Interviewer: The target is a YCII-related domain-containing protein from Actinomycetes, and the site is a helical surface with neighbouring strands. The binder is a nanobody, numbered sequentially rather than by an antibody scheme.

Target: MFIVLLKYSAPLEQIDYALPDHRAWVEKQYERGLFLASGRQVPRVGGVIITRPMPRGKLEALLATDPWAEQKLVKYEICEFEATRTAPELMKLNEAVLQG

Starting binder: QVQLQESGGGLVQPGGSLRLSCAASGFTIGSDQMSWVRQAPGEGREWVSTIEPNTPTTYYADSVEGRFTIARDNVKNTLYLLMDSLKSDDTAVYYCARILSRDDLFLIFYWGQGTQVTVSS

Predicted complex (target, then binder):
């Protein structure tokens, strides 16, 4: 699984101008079953995306198609982790159970 | 001085085939993750395919899997996208992309100028 931190590297006015396009891009990833949760950081210095397991290279290529990446408005930090413990309602994300 | 130049686009009938090329300069194509991305008129950019550095490991979008093949030629420093069974929905500008992960903190993206593929009867 991945935690992706989006760090704003442009003024909020530019971030907000491209926000509708970014949201549309995010919705496509939810429709494809790739994103589990996402939101704005508090305080508002960036965003957070939590993804399903996938190859790291695929994730990096998908991020390249984000309108915010195209306009160089954000930087991405990617944290990969193995979800070996989960709440009961999230058992399908438990990689220790899925992988044996 | 990193440069990516796509070529091989054109007009083709449905069911036809094309081979796109991406000539790379300023870096060794086999050492970095390379991807193809496309953009249809009025749409956002869509990921098509990725090849990992230093391995034959490849990934494809569901919409192209089984029809497209990504490959690289390290001698010619060139990335390829072999497109078979083309459909009208494949009409787009196709971009070659180099993706770097630097200092664990951020990704750097390099793009070519794109090559037009038009699938029309």
């Amino acid at each position: 699984m991945f935690i992706v931190l989006l760090k704003y590297s442009a003024p909020l006015e530019q971030i907000d101008y491209a926000l509708p396009d970014h949201r549309a891009w995010v919705e496509k990833q939810y429709e494809r079953g790739l994103f589990l949760a996402s939101g704005r950081q508090v305080p508002r210095v960036g965003g957070v995306i939590i993804t399903r397991p996938m190859p790291r290279g695929k994730l990096e290529a998908l991020l390249a198609t984000d309108p915010w990446a195209e306009q160089k408005l954000v930087k991405y930090e990617i944290c990969e982790f193995e979800a070996t413990r989960t709440a009961p309602e999230l058992m399908k994300l438990n990689e220790a159970v899925l992988q044996g | 001085q990193v440069q990516l130049q796509e070529s091989g686009g054109g007009l083709v009938q449905p069911g036809g085939s094309l081979r796109l090329s991406c000539a790379a300069s300023g870096f060794t194509i086999g050492s970095d993750q390379m991807s193809w991305v496309r953009q249809a008129p009025g749409e956002g950019r869509e990921w098509v395919s990725t090849i990992e550095p230093n391995t034959p490991t490849t990934y494809y979008a569901d919409s192209v899997e089984g029809r497209f093949t990504i490959a690289r030629d390290n001698v010619k420093n060139t990335l390829y996208l072999l497109m078979d069974s083309l459909k009208s929905d494949d009409t787009a500008v196709y971009y070659c992309a180099r993706i770097l992960s630097r200092d664990d903190l951020f990704l750097i993206f390099y793009w070519g100028q794109g090559t037009q593929v038009t699938v029309s009867s």

Designer: Every structure and binding outcome here is a computational estimate, and none has been measured. Each design is built on, and compared with, the best so far, called the reference.

Interviewer: The first design combines E52Q and L107Y. In CDR2, Glu52 grazes target Gly57; in CDR3, Leu107 rests against target Glu60, Leu63, Tyr76 and Ile78. Does the binder become less sticky?

Designer: Yes, far less sticky in the prediction, with no reliable placement on the target. Tyrosine may be too bulky for leucine's niche between helix and strand, but either substitution could be responsible.

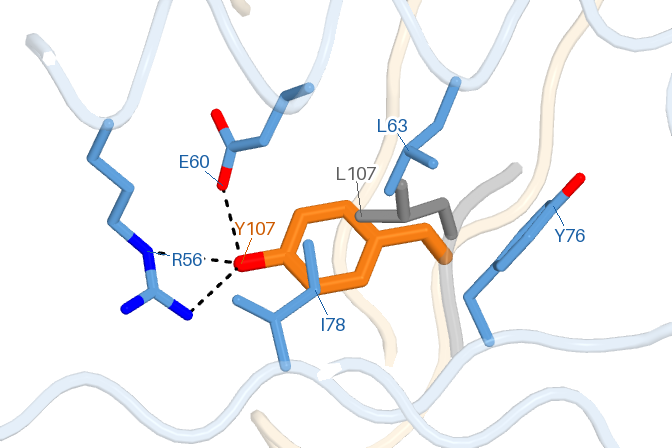
L107Y with target Arg56, Glu60, Leu63, Tyr76 and Ile78, showing the old side chain gray, the new orange and target residues blue. In every panel, a dashed line is a polar contact in that particular model; a bond that most other predictions lack is treated as absent in the text.

Interviewer: Gln33 in CDR1 touches target Gly57 and hydrogen-bonds to its backbone. Does Q33H do anything to binding?

Designer: Yes, it strengthens predicted binding and becomes the reference. His33 meets Gly57 without that bond, and binder Thr50 joins it, while Leu107 loses target Leu63 and Phe109 loses target Ala69. These contacts don't readily explain the gain.

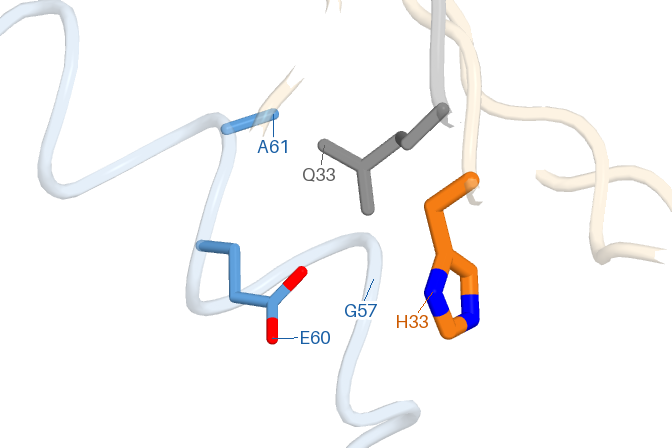
Q33H with target Gly57, Glu60 and Ala61.

Interviewer: Tyr59 in CDR2 lies against target Pro55. Does Y59H strengthen binding?

Designer: No, computed binding stays about the same, so Tyr59 remains. Histidine also touches Pro55, suggesting that either ring can cover the proline.

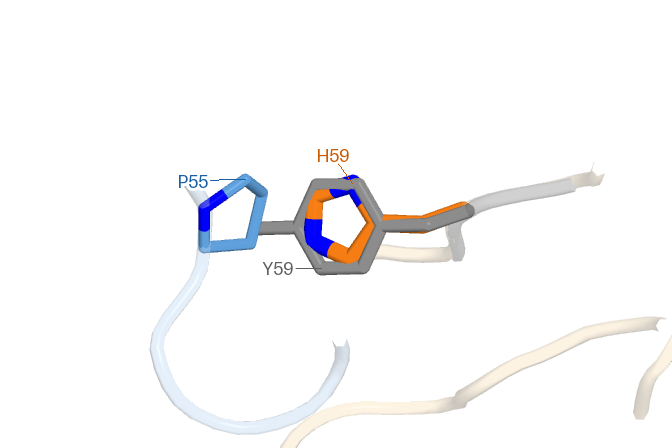
Y59H with target Pro55.

Interviewer: Phe109 in CDR3 contacts target Leu63, Ala64 and Tyr76. Is binding worse or better with F109V?

Designer: Worse, as modelled. Valine only brushes Ala64, and among other shifts, binder Leu107 loses its backbone hydrogen bond with Tyr76. Valine is probably too short to fill this hydrophobic patch and brace the loop.

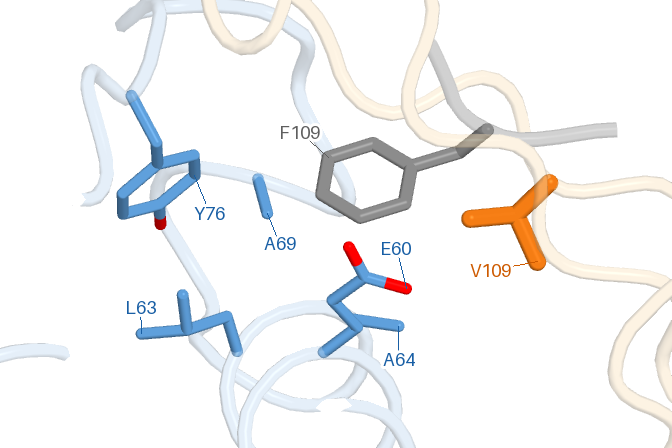
F109V with target Glu60, Leu63, Ala64, Ala69 and Tyr76.

Interviewer: His33 touches target Gly57, and Ile99 in CDR3 sits against target Glu60 and Ala61. With H33S and I99Y, is the binder less sticky?

Designer: Yes, predicted binding falls sharply, and no dependable pose emerges. Tyrosine may crowd the helix, or serine may leave a gap; the pairing hides which matters.

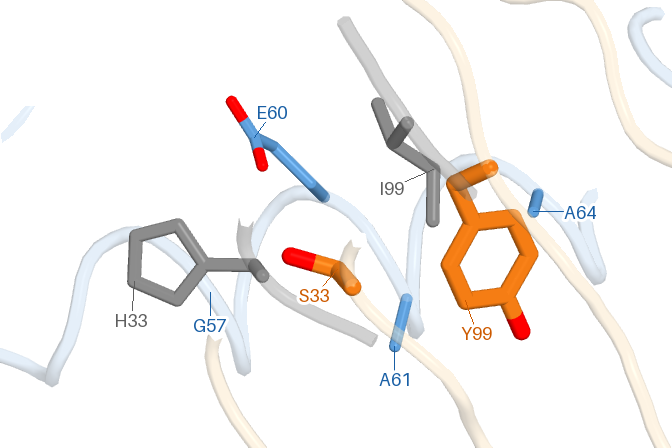
I99Y and H33S with target Gly57, Glu60, Ala61 and Ala64.

Interviewer: Leu107 contacts target Glu60 and Tyr76, sharing a backbone hydrogen bond with the latter. Does L107G affect binding at all?

Designer: Yes, it greatly weakens modelled binding, leaving the binder's position uncertain. Glycine can still form backbone bonds, but it likely sacrifices hydrophobic packing and loosens the loop.

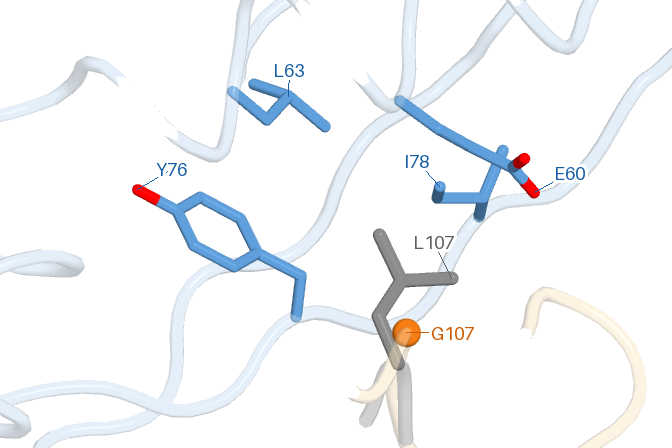
L107G with target Glu60, Leu63, Tyr76 and Ile78.

Interviewer: In CDR3, Asp104 skims target Glu77, and Leu105 skims target Tyr76 and Glu77. Do D104R and L105P strengthen binding?

Designer: Yes, predicted binding strengthens, and both enter the reference. Arg104 has no lasting contact, and Pro105 keeps leucine's faint ones. Removing a negative charge near Glu77 might help, as might stiffening the loop with proline, but neither effect is isolated.

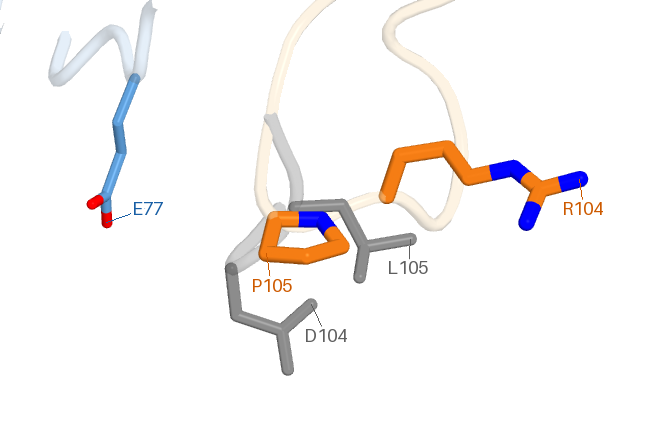
L105P and D104R with target Glu77.

Interviewer: Ile99 still rests on target Glu60 and Ala61. Is binding worse or better with I99R?

Designer: Far worse in the prediction, with no trustworthy pose. Although arginine could pair with glutamate, this spot seems to need a compact, nonpolar side chain.

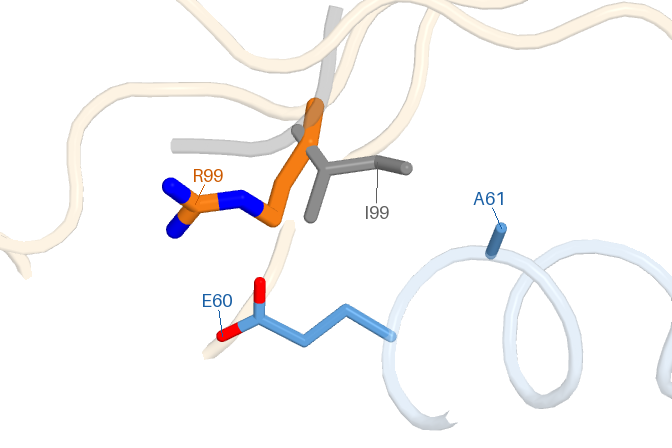
I99R with target Glu60 and Ala61.

Interviewer: Ser35 in CDR1 just reaches target Ala61. Does S35Y make the binder less sticky?

Designer: Yes, much less sticky, as computed. Tyr35 contacts target Gly57 and Ala61 and hydrogen-bonds to target Glu60, but binder Ile99 loses Ala61. Despite its added contacts, the large ring probably disrupts a close fit.

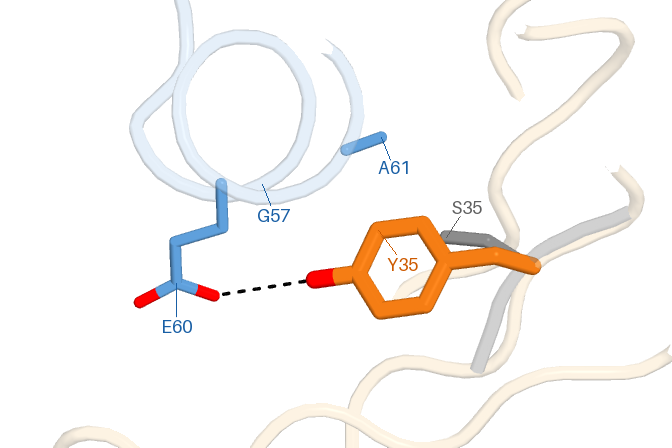
S35Y with target Gly57, Glu60 and Ala61.

Interviewer: Tyr59 covers target Pro55, while Phe106 in CDR3 spans target Lys7, Lys75, Tyr76 and Glu77. Do Y59R and F106Y do anything to binding?

Designer: Yes, together they weaken predicted binding. Arg59 still meets Pro55, and Tyr106 keeps all but Lys7. Arginine may cover proline less well than a ring does, though the blame can't be assigned.

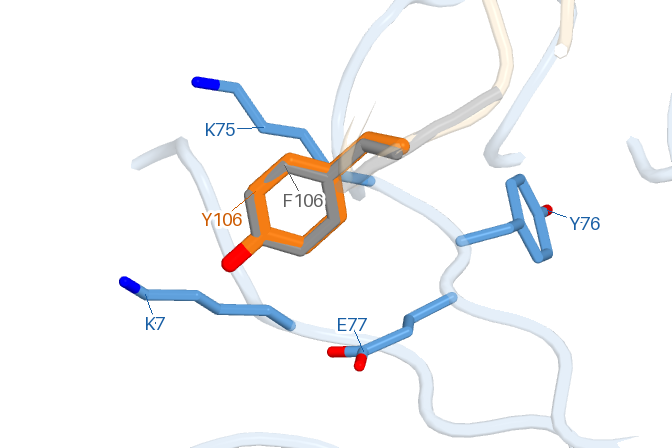
F106Y with target Lys7, Lys75, Tyr76 and Glu77.

Interviewer: Leu100 in CDR3 has no consistent target contact. Does L100D strengthen binding?

Designer: No, modelled binding gets weaker. Aspartate makes no lasting contact either, so the cause is unclear. Replacing a hydrophobic side chain with a charged one may unsettle the loop.

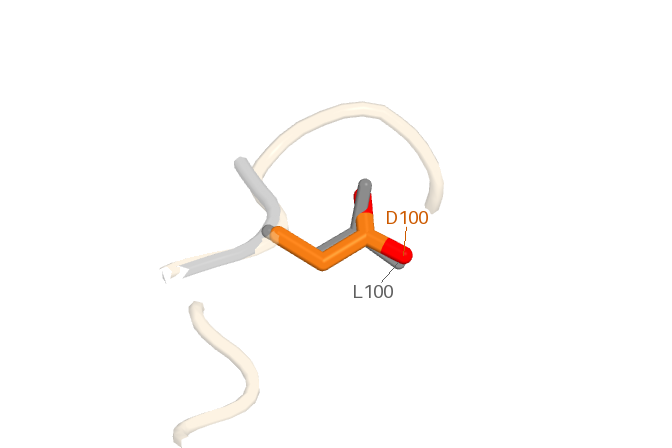
L100D, with no target residue close enough to draw.

Interviewer: His33 leans on target Gly57, and Arg104 has no regular partner on the target. Is binding worse or better with H33L and R104L?

Designer: Neither; the prediction is about unchanged, and the reference stands. Leu33 touches target Gly57 and Glu60, while Leu104 stays unengaged. Contacts gained and lost elsewhere may balance out.

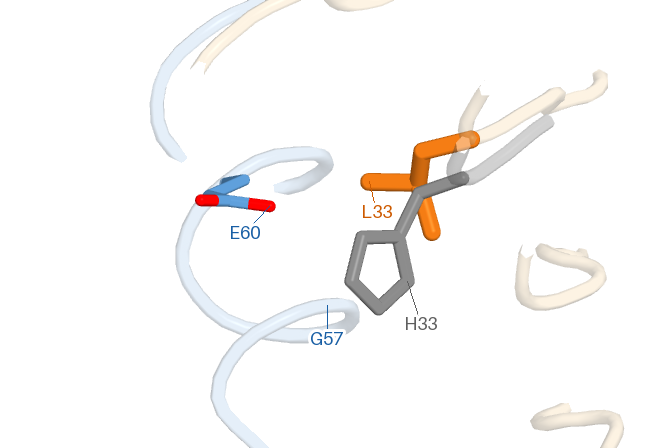
H33L with target Gly57 and Glu60.

Interviewer: Phe106 lies across target Lys7, Lys75, Tyr76 and Glu77. With F106H, does the binder become less sticky?

Designer: No, it is predicted to be about equally sticky, and Phe106 stays. Histidine retains only Lys75, so phenylalanine's wider coverage appears dispensable.

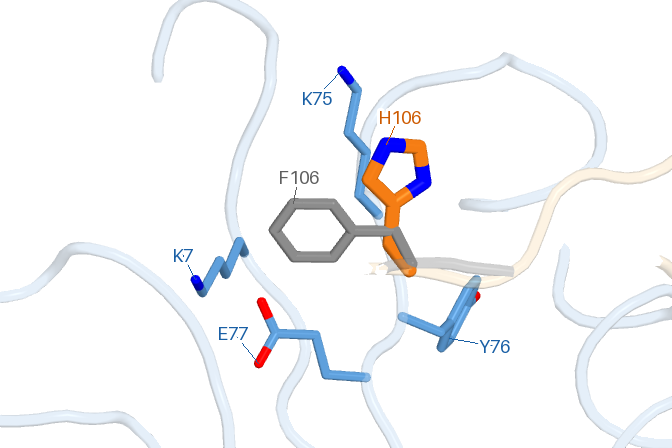
F106H with target Lys7, Lys75, Tyr76 and Glu77.

Interviewer: Asp32 in CDR1 lacks a stable target contact, and Ser101 in CDR3 hydrogen-bonds to target Glu60. Do D32S and S101G change binding at all?

Designer: Yes, they strengthen computed binding, and both join the reference. Ser32 remains unengaged and Gly101 grazes target Arg56. Binder His33 now reaches target Glu60 and Ala61, although binder Arg102 approaches the like-charged Arg56. Glycine may let the loops settle closer, but losing Asp32's charge could also contribute.

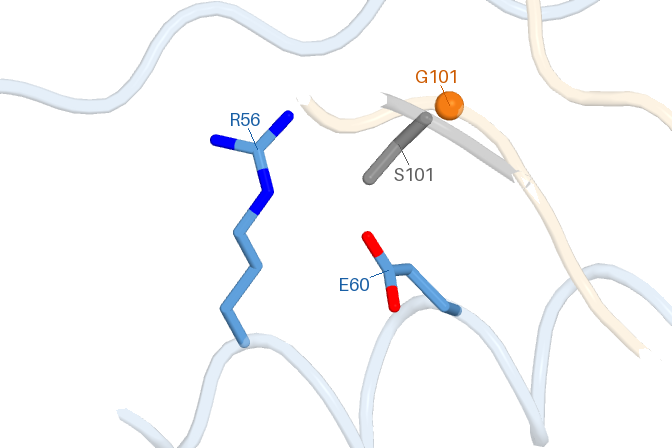
S101G with target Arg56 and Glu60.

Interviewer: Thr50 in CDR2 lightly touches target Gly57 and Ala61, and Pro105 brushes target Tyr76 and Glu77. Do T50Y and P105H strengthen binding?

Designer: No, predicted binding gets far weaker. His105 keeps the faint contacts. Tyr50 presses on Gly57, while binder His33 loses both Gly57 and target Glu60, including a hydrogen bond to the glutamate. Tyrosine plausibly displaces His33, though losing proline may matter too.

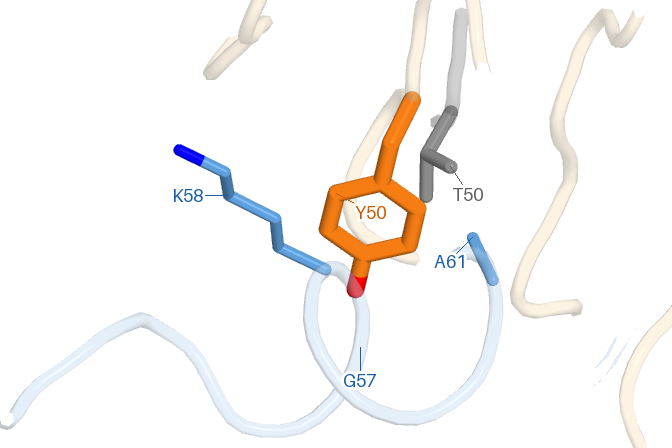
T50Y with target Gly57, Lys58 and Ala61.

Interviewer: Gly101 only grazes target Arg56. Is binding worse or better with G101R?

Designer: Much worse, as modelled. Arg101 lies against Arg56, positive beside positive, and binder Arg102 loses its packing against target Arg56 and Glu60. Repulsion and crowding are the likely causes.

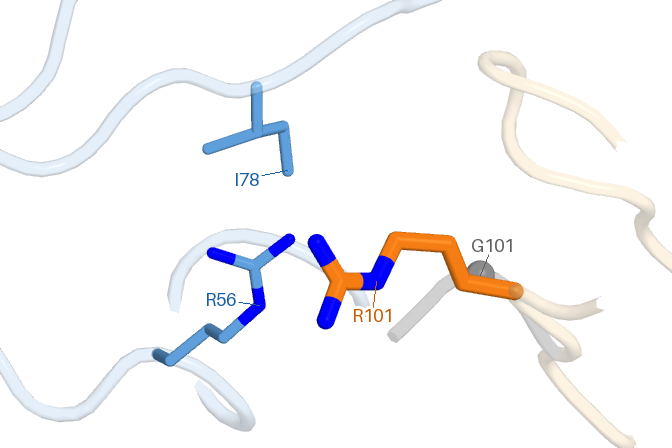
G101R with target Arg56 and Ile78.

Interviewer: Glu52 now hydrogen-bonds to the backbone of target Gly57, and Ile99 contacts target Glu60 and Ala61. With E52Y and I99R, is the binder less sticky?

Designer: Yes, far less in the prediction, with no credible placement. I99R alone does similar damage in an earlier reference, so it may be enough here, leaving the effect of E52Y unknown.

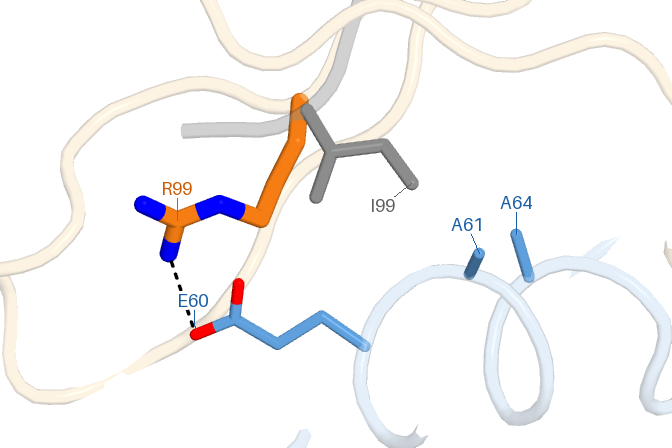
I99R with target Glu60, Ala61 and Ala64.

Interviewer: Neither Ser31 in CDR1 nor Thr55 in CDR2 consistently touches the target. Do S31N and T55S do anything to binding?

Designer: Not really; the pair is computed to be roughly neutral and isn't kept. Both new residues stay off the interface, where mild polar substitutions probably matter little.

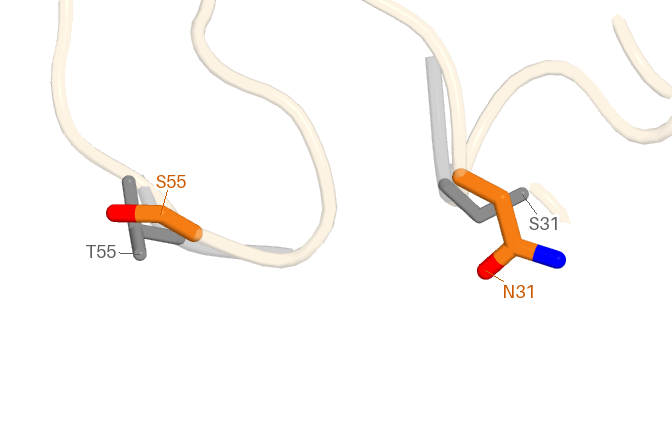
S31N and T55S, with no target residue close enough to draw.

Interviewer: Which design is best overall?

Designer: The one carrying D32S, Q33H, S101G, D104R and L105P. It is predicted to bind far better than the start, with a confidently modelled interface.

Its sequence: QVQLQESGGGLVQPGGSLRLSCAASGFTIGSSHMSWVRQAPGEGREWVSTIEPNTPTTYYADSVEGRFTIARDNVKNTLYLLMDSLKSDDTAVYYCARILGRDRPFLIFYWGQGTQVTVSS

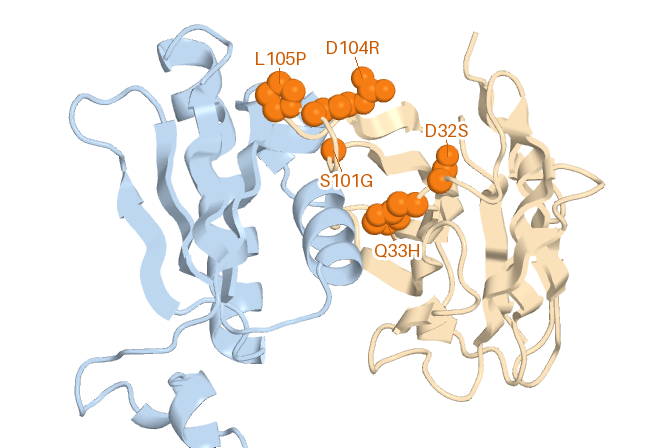
The whole final complex, target pale blue and binder pale orange, with side chains that differ from the start as orange spheres.

Interviewer: What does this target want from a binder?

Designer: The predictions favor closely fitted hydrophobic side chains in CDR3: compact Ile99 on target Glu60 and Ala61, Leu107 between helix and strand with its backbone bonded to target Tyr76, and aromatic Phe109 over target Leu63, Ala64, Ala69 and Tyr76.

Around them, target Glu60 takes a hydrogen bond from binder His33 and a salt bridge from binder Arg102, while binder Glu52 bonds to target Gly57. The framework adds nonpolar contacts through Val37, Trp47 and Trp111, and its Arg45 pairs with target Glu70, though no substitution tests these. Binder positions 59 and 106 tolerate histidine in place of their larger rings.

The predictions also favor keeping binder positions 35, 101 and probably 50 small. They argue against arginine at 99 or 101, aspartate at 100, and trimming the side chains at 107 or 109.